# Designing a minibinder against a gammaproteobacterial ABC transporter

The target is an ABC transporter from Gammaproteobacteria, possibly just one domain of it.

Target sequence: MKQTRDPGQPATLRLCDVSVGRLAGISFEVPAGAVATLGGPSGSGKSRLLRAIADVEPHGGDIYWRGANQSECLPPEWRQRVMMVPAESHWWFDRVGDHFPEGVEVDYRAVGLADATDQWQIDRLSSGEKQRLALLRAITRKPEVLLLDEPTANLDPDNVIHIEQWLRAIAIEQSIAIVWVAHDPAQAERVADCQLKIRDGRVLAS

Starting binder sequence: MKSKSVTFQVSKKIKIHIKATKENGKYSVEYIIEFKGKTYKKETENPLSKEELKFELWQVWQDFGGNEEMSKELLKIVEEL

Folding the sequences together gives this model.
């Protein structure tokens, strides 16, 4: 369900006349708990738009979370609330578990992995396992806005459906606004509360 | 060939040294990370554009839960290099 409420009730990600790269006139809202998908051709600026929302890419216009303007927030304050999971994530240490905060119980089974995964070496992971673990790493840091760049591209079909269902449930349970770059229209139909597409340098609701 | 580096004590257990290098209009980044008594060395695999350098360093900031000082120093590397 796509509803607009008073600013600040509920929490909402809001873009007002945003421009970045060759994109312009971008305006849309994503309430906490909702998923907006972003489609469009390769090279159309999808990842660049995510980076603008994450406060990594310069942009025109205004981006708000919970009524606070990104340009008026200190970068650490914004970036603690707004997290991006890029198509390929960095792995810094030898073991999976070393990438999670101390004292946090990590639910590996939520992404279809065994608890023993905590002890696995990074260099033995498949691309699909890395993709699922990157999502889990982001979720355990309790973001308020989550920006996903083709988060299921390397997954087998059954795992795609599982991760889709998990992310939708988590968005509702933890009141997370999700912007989800998806190239597959069928995926967008399954996960989106709002489907956005880049066309001719603009972002349009469909 | 020009480089800049910075070292952060991210937590009591994590120290990260970051060296960014500009060569022939492209960038690379090397990391030395101390964690639980081990030293980890990582580097970027392919030459980066300036925009890719900025994104690379932002990922470091996001992954290590950085503060404003870290953000400021990493931005300074991008701007000055």
């Amino acid at each position: 369900m796509k509803q607009t409420r008073d600013p600040g009730q509920p929490a909402t990600l809001r873009l007002c006349d945003v421009s970045v790269g060759r994109l312009a006139g971008i305006s849309f809202e994503v309430p906490a708990g909702a998923v907006a998908t972003l489609g469009g051709p390769s090279g159309s600026g999808k990842s660049r738009l995510l980076r603008a929302i994450a406060d990594v890419e310069p942009h025109g216009g205004d981006i708000y979370w919970r009524g606070a303007n990104q340009s008026e927030c200190l970068p650490p304050e914004w970036r603690q609330r707004v997290m991006m999971v890029p198509a390929e994530s960095h792995w810094w240490f030898d073991r999976v578990g070393d990438h999670f905060p101390e004292g946090v119980e990590v639910d590996y089974r939520a992404v279809g992995l065994a608890d023993a995964t905590d002890q696995w070496q990074i260099d033995r992971l498949s691309s699909g396992e890395k993709q699922r673990l990157a999502l889990l790493r982001a979720i355990t840091r309790k973001p308020e806005v989550l920006l996903l760049d083709e988060p299921t591209a390397n997954l087998d079909p059954d795992n795609v459906i599982h991760i889709e269902q998990w992310l939708r449930a988590i968005a509702i349970e933890q009141s997370i606004a999700i912007v989800w770059v998806a190239h597959d229209p069928a995926q967008a139909e399954r996960v989106a509360d709002c489907q956005l597409k880049i066309r001719d340098g603009r972002v349009l609701a469909s | 060939m020009k480089s800049k580096s910075v070292t952060f004590q991210v937590s009591k257990k994590i120290k990260i040294h970051i060296k960014a290098t500009k060569e022939n209009g492209k960038y690379s980044v090397e990391y030395i990370i101390e964690f639980k008594g081990k030293t980890y060395k990582k580097e970027t695999e392919n030459p980066l554009s300036k925009e890719e350098l900025k994104f690379e360093l932002w990922q470091v900031w996001q992954d290590f839960g950085g503060n404003e000082e870290m953000s400021k120093e990493l931005l300074k590397i991008v701007e000055e290099l």

All structures and changes in binding described here are computational predictions, and none is an experimental observation.

## 1. What happens if we mutate binder glutamate 51 to isoleucine?

The design is predicted to bind worse than the starting binder, which remains our template, the best design so far. Glu51, in the binder's first helix, lies near the target's Glu57, and isoleucine only grazes that residue. Removing one of two neighboring negative charges ought to help, so the contacts do not explain this result.

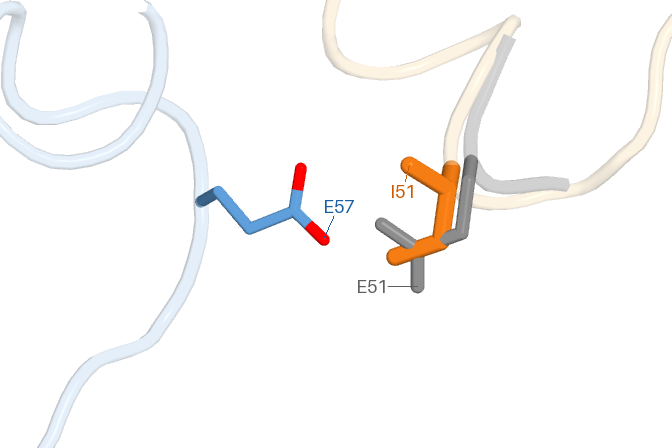
Glutamate 51 to isoleucine beside target Glu57, with the old side chain in gray, the new one in orange and target residues in blue. Dashes in these pictures mark polar contacts in a single prediction; the text follows the consensus of the predictions, so the two can differ.

## 2. How does binder tryptophan 61 to serine fare?

It underperforms in silico, and we keep tryptophan. From the first helix, the broad indole ring rests against the target's Pro76 and Arg79, whereas serine makes no lasting contact. The small side chain probably cannot reach the surface that the ring covers.

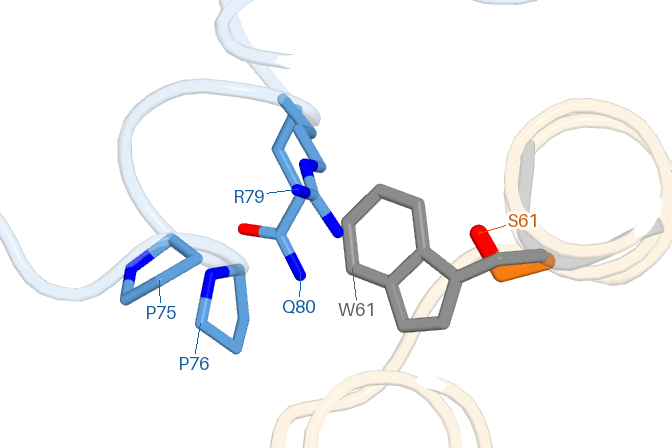
Tryptophan 61 to serine, with target Pro75, Pro76, Arg79 and Gln80.

## 3. What about binder lysine 42 to tryptophan?

This mutation is predicted to be neutral, so the template stands. Lys42, on the fourth strand, already lies against the target's Trp92. Tryptophan keeps that packing and adds a hydrogen bond to the backbone of Trp92. A new bond need not bring a net gain, perhaps because it replaces one to water.

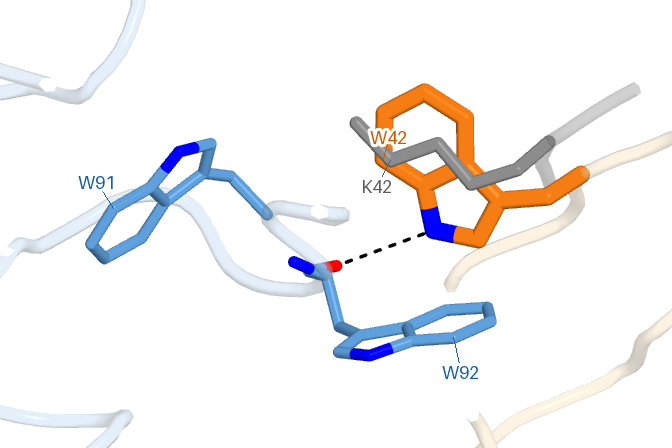
Lysine 42 to tryptophan, with target Trp91 and Trp92.

## 4. Suppose we change binder phenylalanine 35 to leucine?

The design is predicted to bind better and becomes the template. On the third strand, both side chains pack against the target's Phe93 and Asp98. Leucine is smaller and more flexible, so it may fit more comfortably, although the unchanged partners offer no direct explanation.

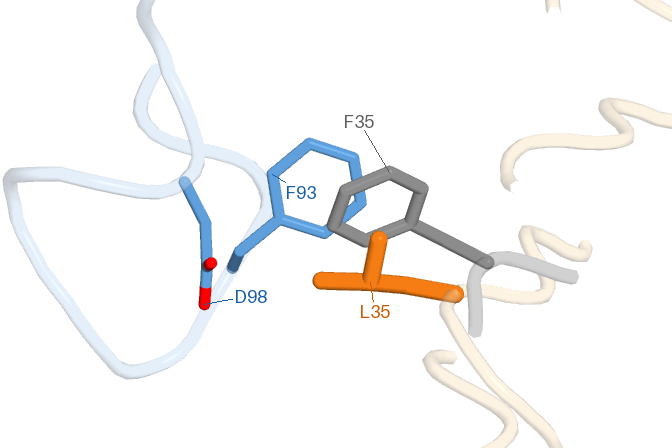
Phenylalanine 35 to leucine, with target Phe93 and Asp98.

## 5. What does binder glutamine 62 to methionine do?

It is computed to be strongly unfavorable and is dropped. Gln62, in the first helix, packs against the target's Met83 and hydrogen-bonds to the backbone of Met84, while its own backbone bonds to the target's Arg141. Methionine, which has no side-chain amide, loses only the Met84 bond. That need not be the cause of so large a penalty, since the side chain's shape changes too.

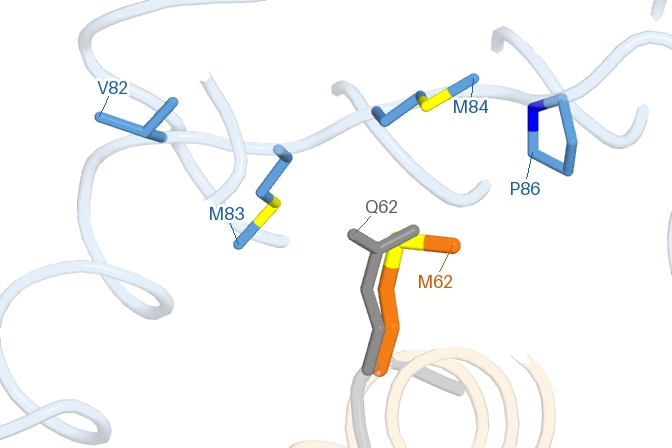
Glutamine 62 to methionine, with target Val82, Met83, Met84 and Pro86.

## 6. And binder glutamine 62 to isoleucine?

This design is predicted to bind worse than the template, though by less than the methionine version, and glutamine stays. Isoleucine likewise keeps the contacts with the target's Met83 and Arg141 and gives up the bond to Met84. The same partners yield a different penalty, which hints that fit matters here.

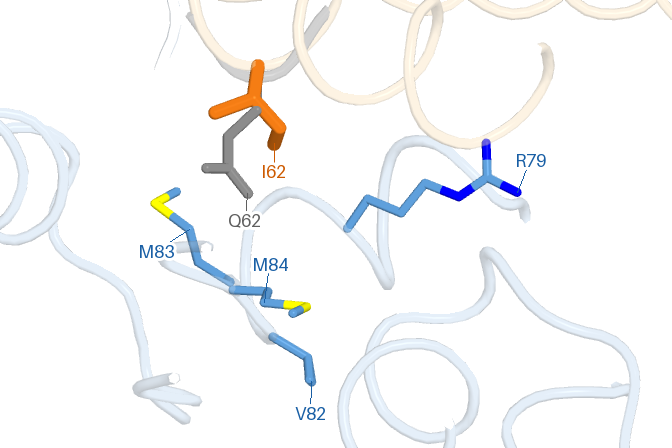
Glutamine 62 to isoleucine, with target Arg79, Val82, Met83 and Met84.

## 7. Where does binder glutamine 62 to leucine take us?

It underperforms badly in silico, leaving the template unchanged. Leucine still packs against the target's Met83, but the Met84 bond is gone, and the backbones of binder residues 62 and 63 both let go of the target's Arg141. Binder Gln59 meanwhile settles against target Pro86. Together these changes suggest that the helix sits a little differently.

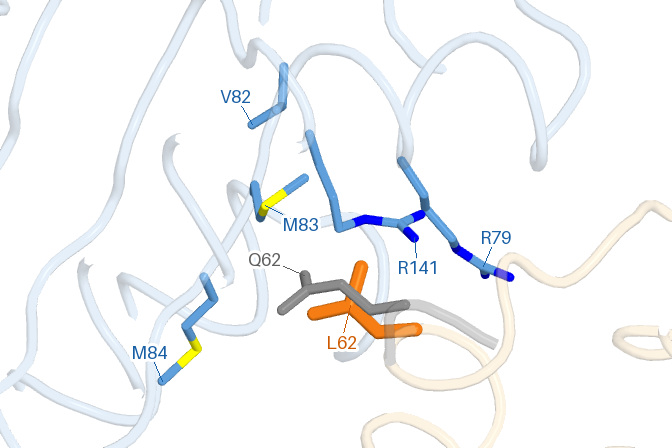
Glutamine 62 to leucine, with target Arg79, Val82, Met83, Met84 and Arg141.

## 8. What follows from binder lysine 13 to valine?

Predicted binding is about the same, and we retain lysine. From a binder loop, Lys13 lies against the target's Glu102 and forms a salt bridge with it, while the short, uncharged valine has no stable partner. The bridge is apparently worth little, as often happens where water competes for the charges.

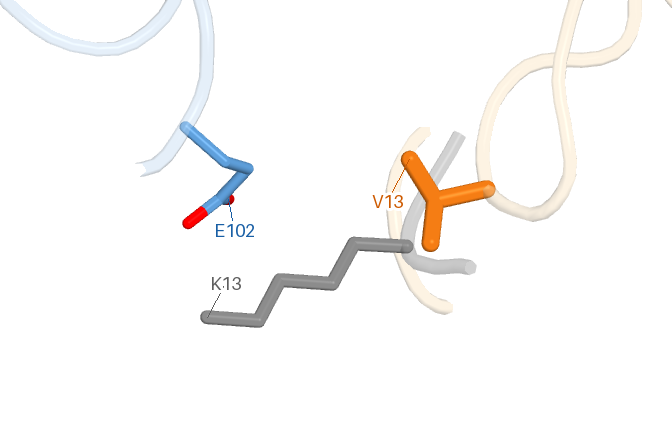
Lysine 13 to valine, with target Glu102.

## 9. How about binder aspartate 63 to tryptophan?

The mutation is predicted to be highly deleterious and is not kept. Asp63, in the first helix, packs against and hydrogen-bonds to the target's Trp92, and forms a salt bridge with Arg137. Tryptophan preserves the backbone bond to Arg141 but otherwise just packs against the target's Met83, Arg137 and Ala138. Its bulk seems a poor substitute for a small carboxylate that both accepts a hydrogen bond and balances a positive charge.

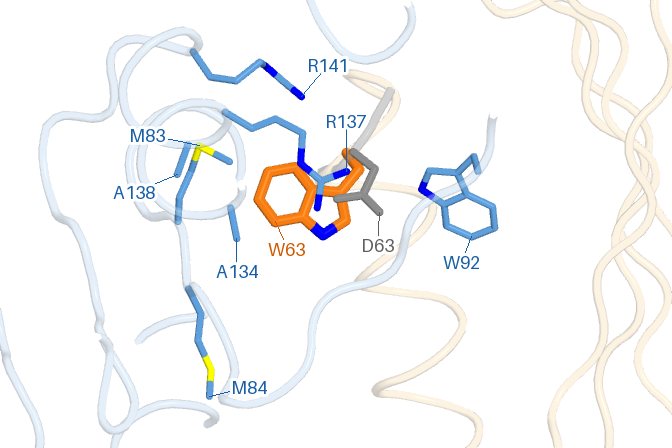
Aspartate 63 to tryptophan, with target Met83, Trp92, Arg137, Ala138 and Arg141.

## 10. What if binder glutamine 59 goes to asparagine?

The change is computed to be unfavorable, so glutamine remains. Gln59 extends from the first helix to lie against the target's His90. Asparagine offers the same amide on a chain one carbon shorter and merely brushes target Pro86. Reach seems to matter, and a salt bridge that appears between binder Lys36 and target Asp98 does not make up the difference.

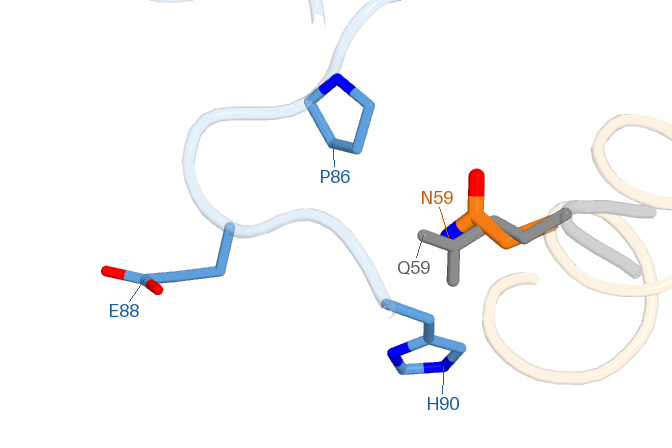
Glutamine 59 to asparagine, with target Pro86, Glu88 and His90.

## 11. What do we get from binder glutamine 62 to tryptophan?

This design performs on a par with the template in silico and does not replace it. Tryptophan packs against the target's Met83 without the hydrogen bonds to Met84 or Arg141. Elsewhere, binder Lys36 pairs with target Asp98, and binder Glu51 is no longer close to target Glu57.

Those shifts, or the ring's broad surface, may compensate. Since every replacement at position 62 loses the Met84 bond, that loss alone cannot account for their different outcomes.

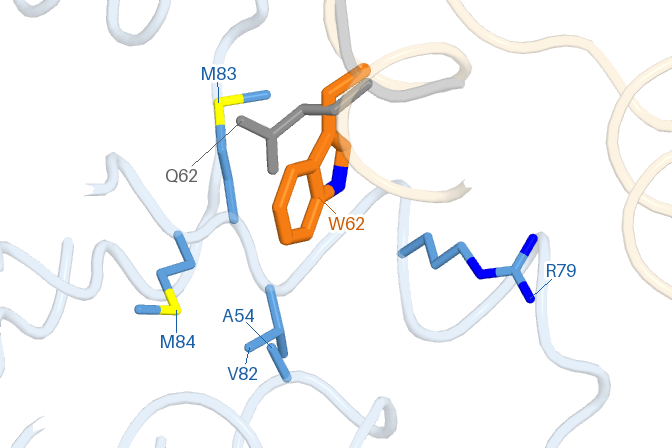
Glutamine 62 to tryptophan, with target Ala54, Arg79, Val82, Met83 and Met84.

## 12. How does the binder respond to tyrosine 31 to histidine?

It is predicted to bind much worse, and tyrosine is retained. Both rings pack against the target's Trp92 from the third strand, and in the mutant, binder Lys42 also meets target His90. The list of partners thus does not explain the drop. Histidine is smaller and more polar, so it may cover the indole less well or give the binder's own fold less support.

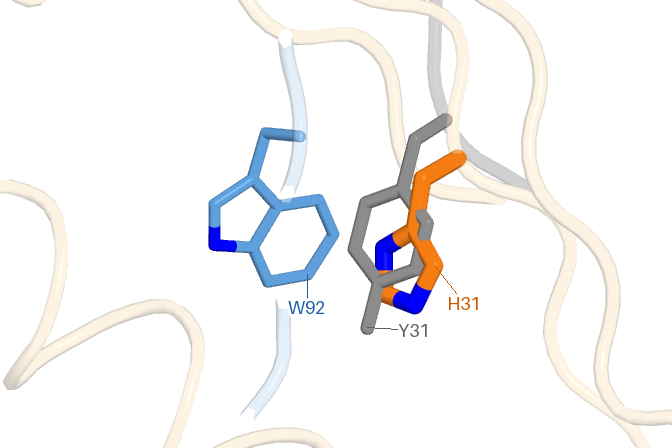
Tyrosine 31 to histidine, with target Trp92.

## 13. What comes of binder tryptophan 58 to tyrosine?

This design outperforms the template in silico and takes its place, carrying Leu35 along. Trp58, in the first helix, packs against the target's Val56, Arg79 and Met84. Tyrosine preserves all of this and adds a hydrogen bond to the backbone of Met84. The likely advantage is a ring that still fills the site while bringing a hydroxyl within reach of the target's strand.

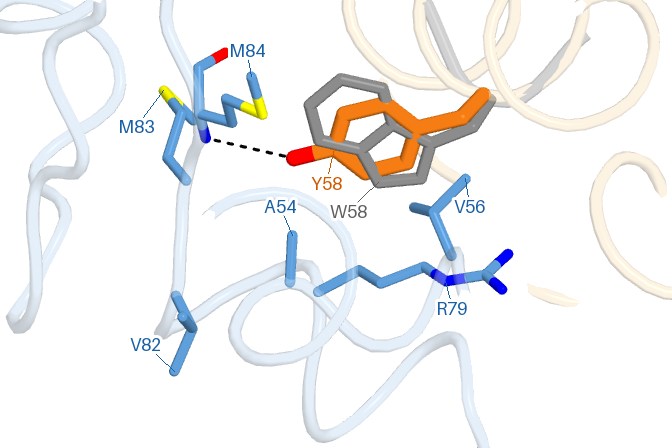
Tryptophan 58 to tyrosine, with target Val56, Arg79, Val82, Met83 and Met84.

## 14. What is the effect of binder glycine 66 to leucine?

The mutation is computed to be neutral, and we stay with glycine. Gly66 sits in the loop after the first helix and only skims the target's Gln80. Leucine finds no consistent partner, and binder Ser71 loses its packing against target Pro76. The added side chain probably has no target surface within useful reach.

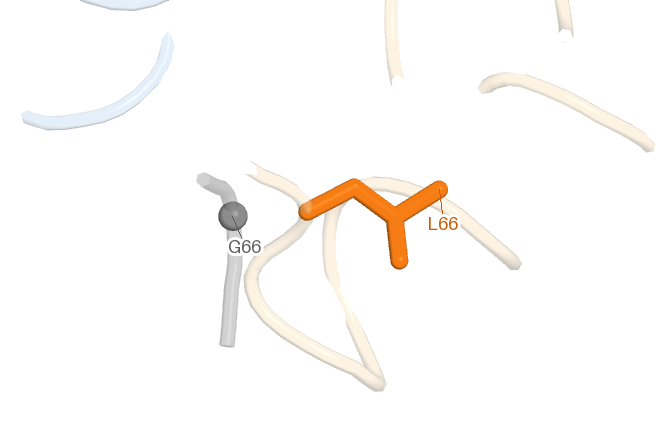
Glycine 66 to leucine, with no target residue near enough to be drawn.

## 15. What happens with binder phenylalanine 64 to glutamine?

The design is predicted to bind far worse and is set aside. From the first helix, Phe64 packs against the target's Trp92 and Phe93, which glutamine scarcely touches. These neighboring aromatic residues appear to need a sizable nonpolar partner, something a flexible amide cannot supply.

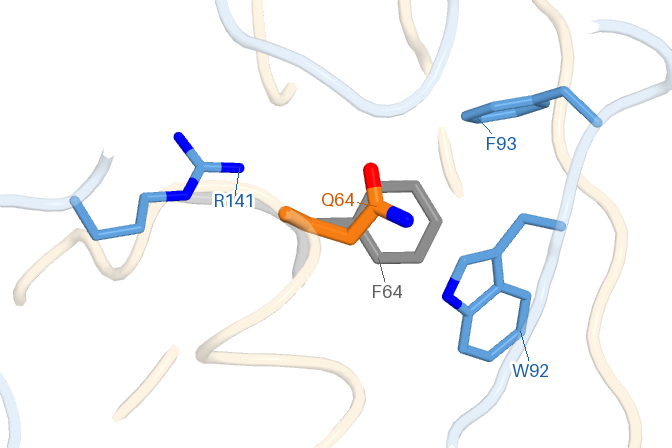
Phenylalanine 64 to glutamine, with target Trp92, Phe93 and Arg141.

## 16. And if we change binder tyrosine 31 to arginine?

This is predicted to be severely deleterious, so the template holds. Tyr31 packs against the target's Trp92, but the arginine design cannot be placed on the target reliably, so its contacts are unknown. Taken with the histidine result, this suggests that the position favors a large, uncharged ring, whether for the interface or for the binder's fold.

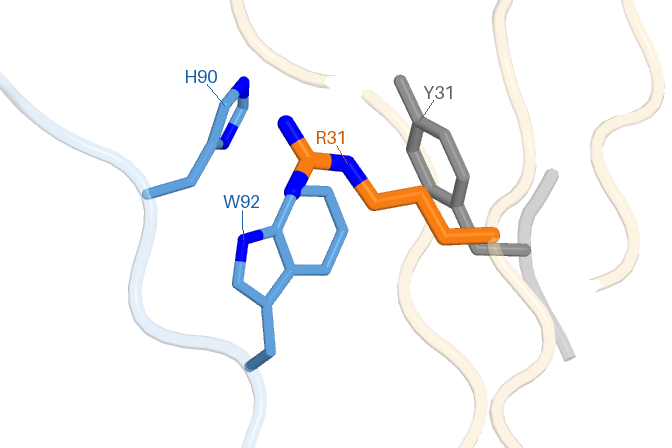
Tyrosine 31 to arginine, with the variant overlaid on the template's pose beside target His90 and Trp92.

## 17. How does binder tyrosine 58 to lysine turn out?

It underperforms in silico, and tyrosine stays. Lysine keeps the contact with the target's Val56, adds packing against Ala54 and bonds to the backbone of Val82, but it abandons Arg79 and Met84. Nearby, binder Gln59 moves from target His90 to Pro86, while binder Glu56 packs against His90. A slender, positive chain probably suits this site beside an arginine less well than either aromatic ring.

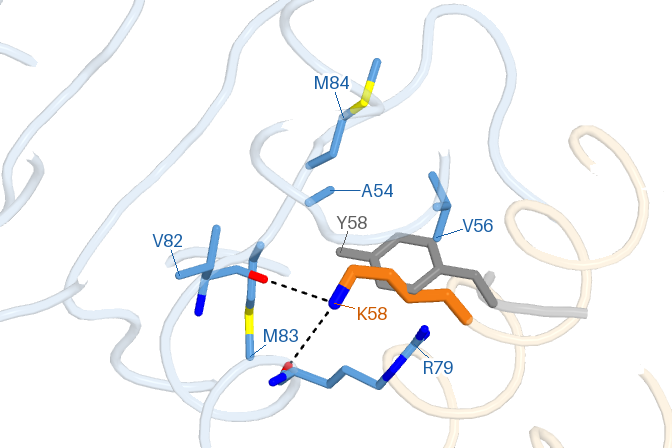
Tyrosine 58 to lysine, with target Ala54, Val56, Arg79, Val82 and Met84.

## What does this target want from a binder?

The best design overall carries phenylalanine 35 to leucine and tryptophan 58 to tyrosine. It is predicted to bind much better than the starting binder, with a confidently modelled interface.

Final binder sequence: MKSKSVTFQVSKKIKIHIKATKENGKYSVEYIIELKGKTYKKETENPLSKEELKFELYQVWQDFGGNEEMSKELLKIVEEL

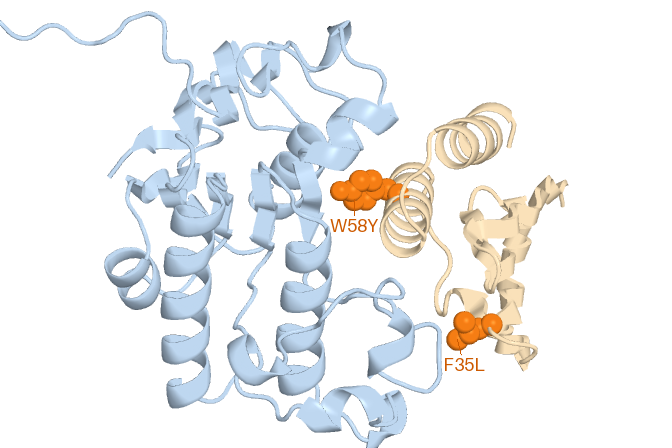
The final complex, with the target in pale blue, the binder in pale orange and the side chains that differ from the start as orange spheres.

The predictions favor nonpolar cover for the target's Trp92 and Phe93, supplied by binder Tyr31, Ile33, Leu35, Tyr40, Val60 and Phe64. Among the residues tried, they prefer tyrosine at 31, phenylalanine at 64 and the more compact leucine at 35. They also favor rings beside the target's Arg79: binder Trp61, which covers Pro76, and binder Tyr58, which packs against Val56 and bonds to the backbone of Met84.

Among the polar positions, the predictions favor binder Asp63 facing target Trp92 and Arg137, and binder Gln59, long enough to reach target His90. At binder position 62, against target Met83, glutamine or tryptophan is preferred, although the final model no longer shows Gln62 bonding to Met84. The mutations tried at binder positions 13, 42 and 66 make little computed difference.

The substitutions the predictions disfavor are small or polar replacements for the rings at 31, 61 and 64, lysine at 58, a shorter amide at 59, methionine, isoleucine or leucine at 62, and tryptophan at 63. They also disfavor isoleucine at 51, even though it removes an apparent charge repulsion.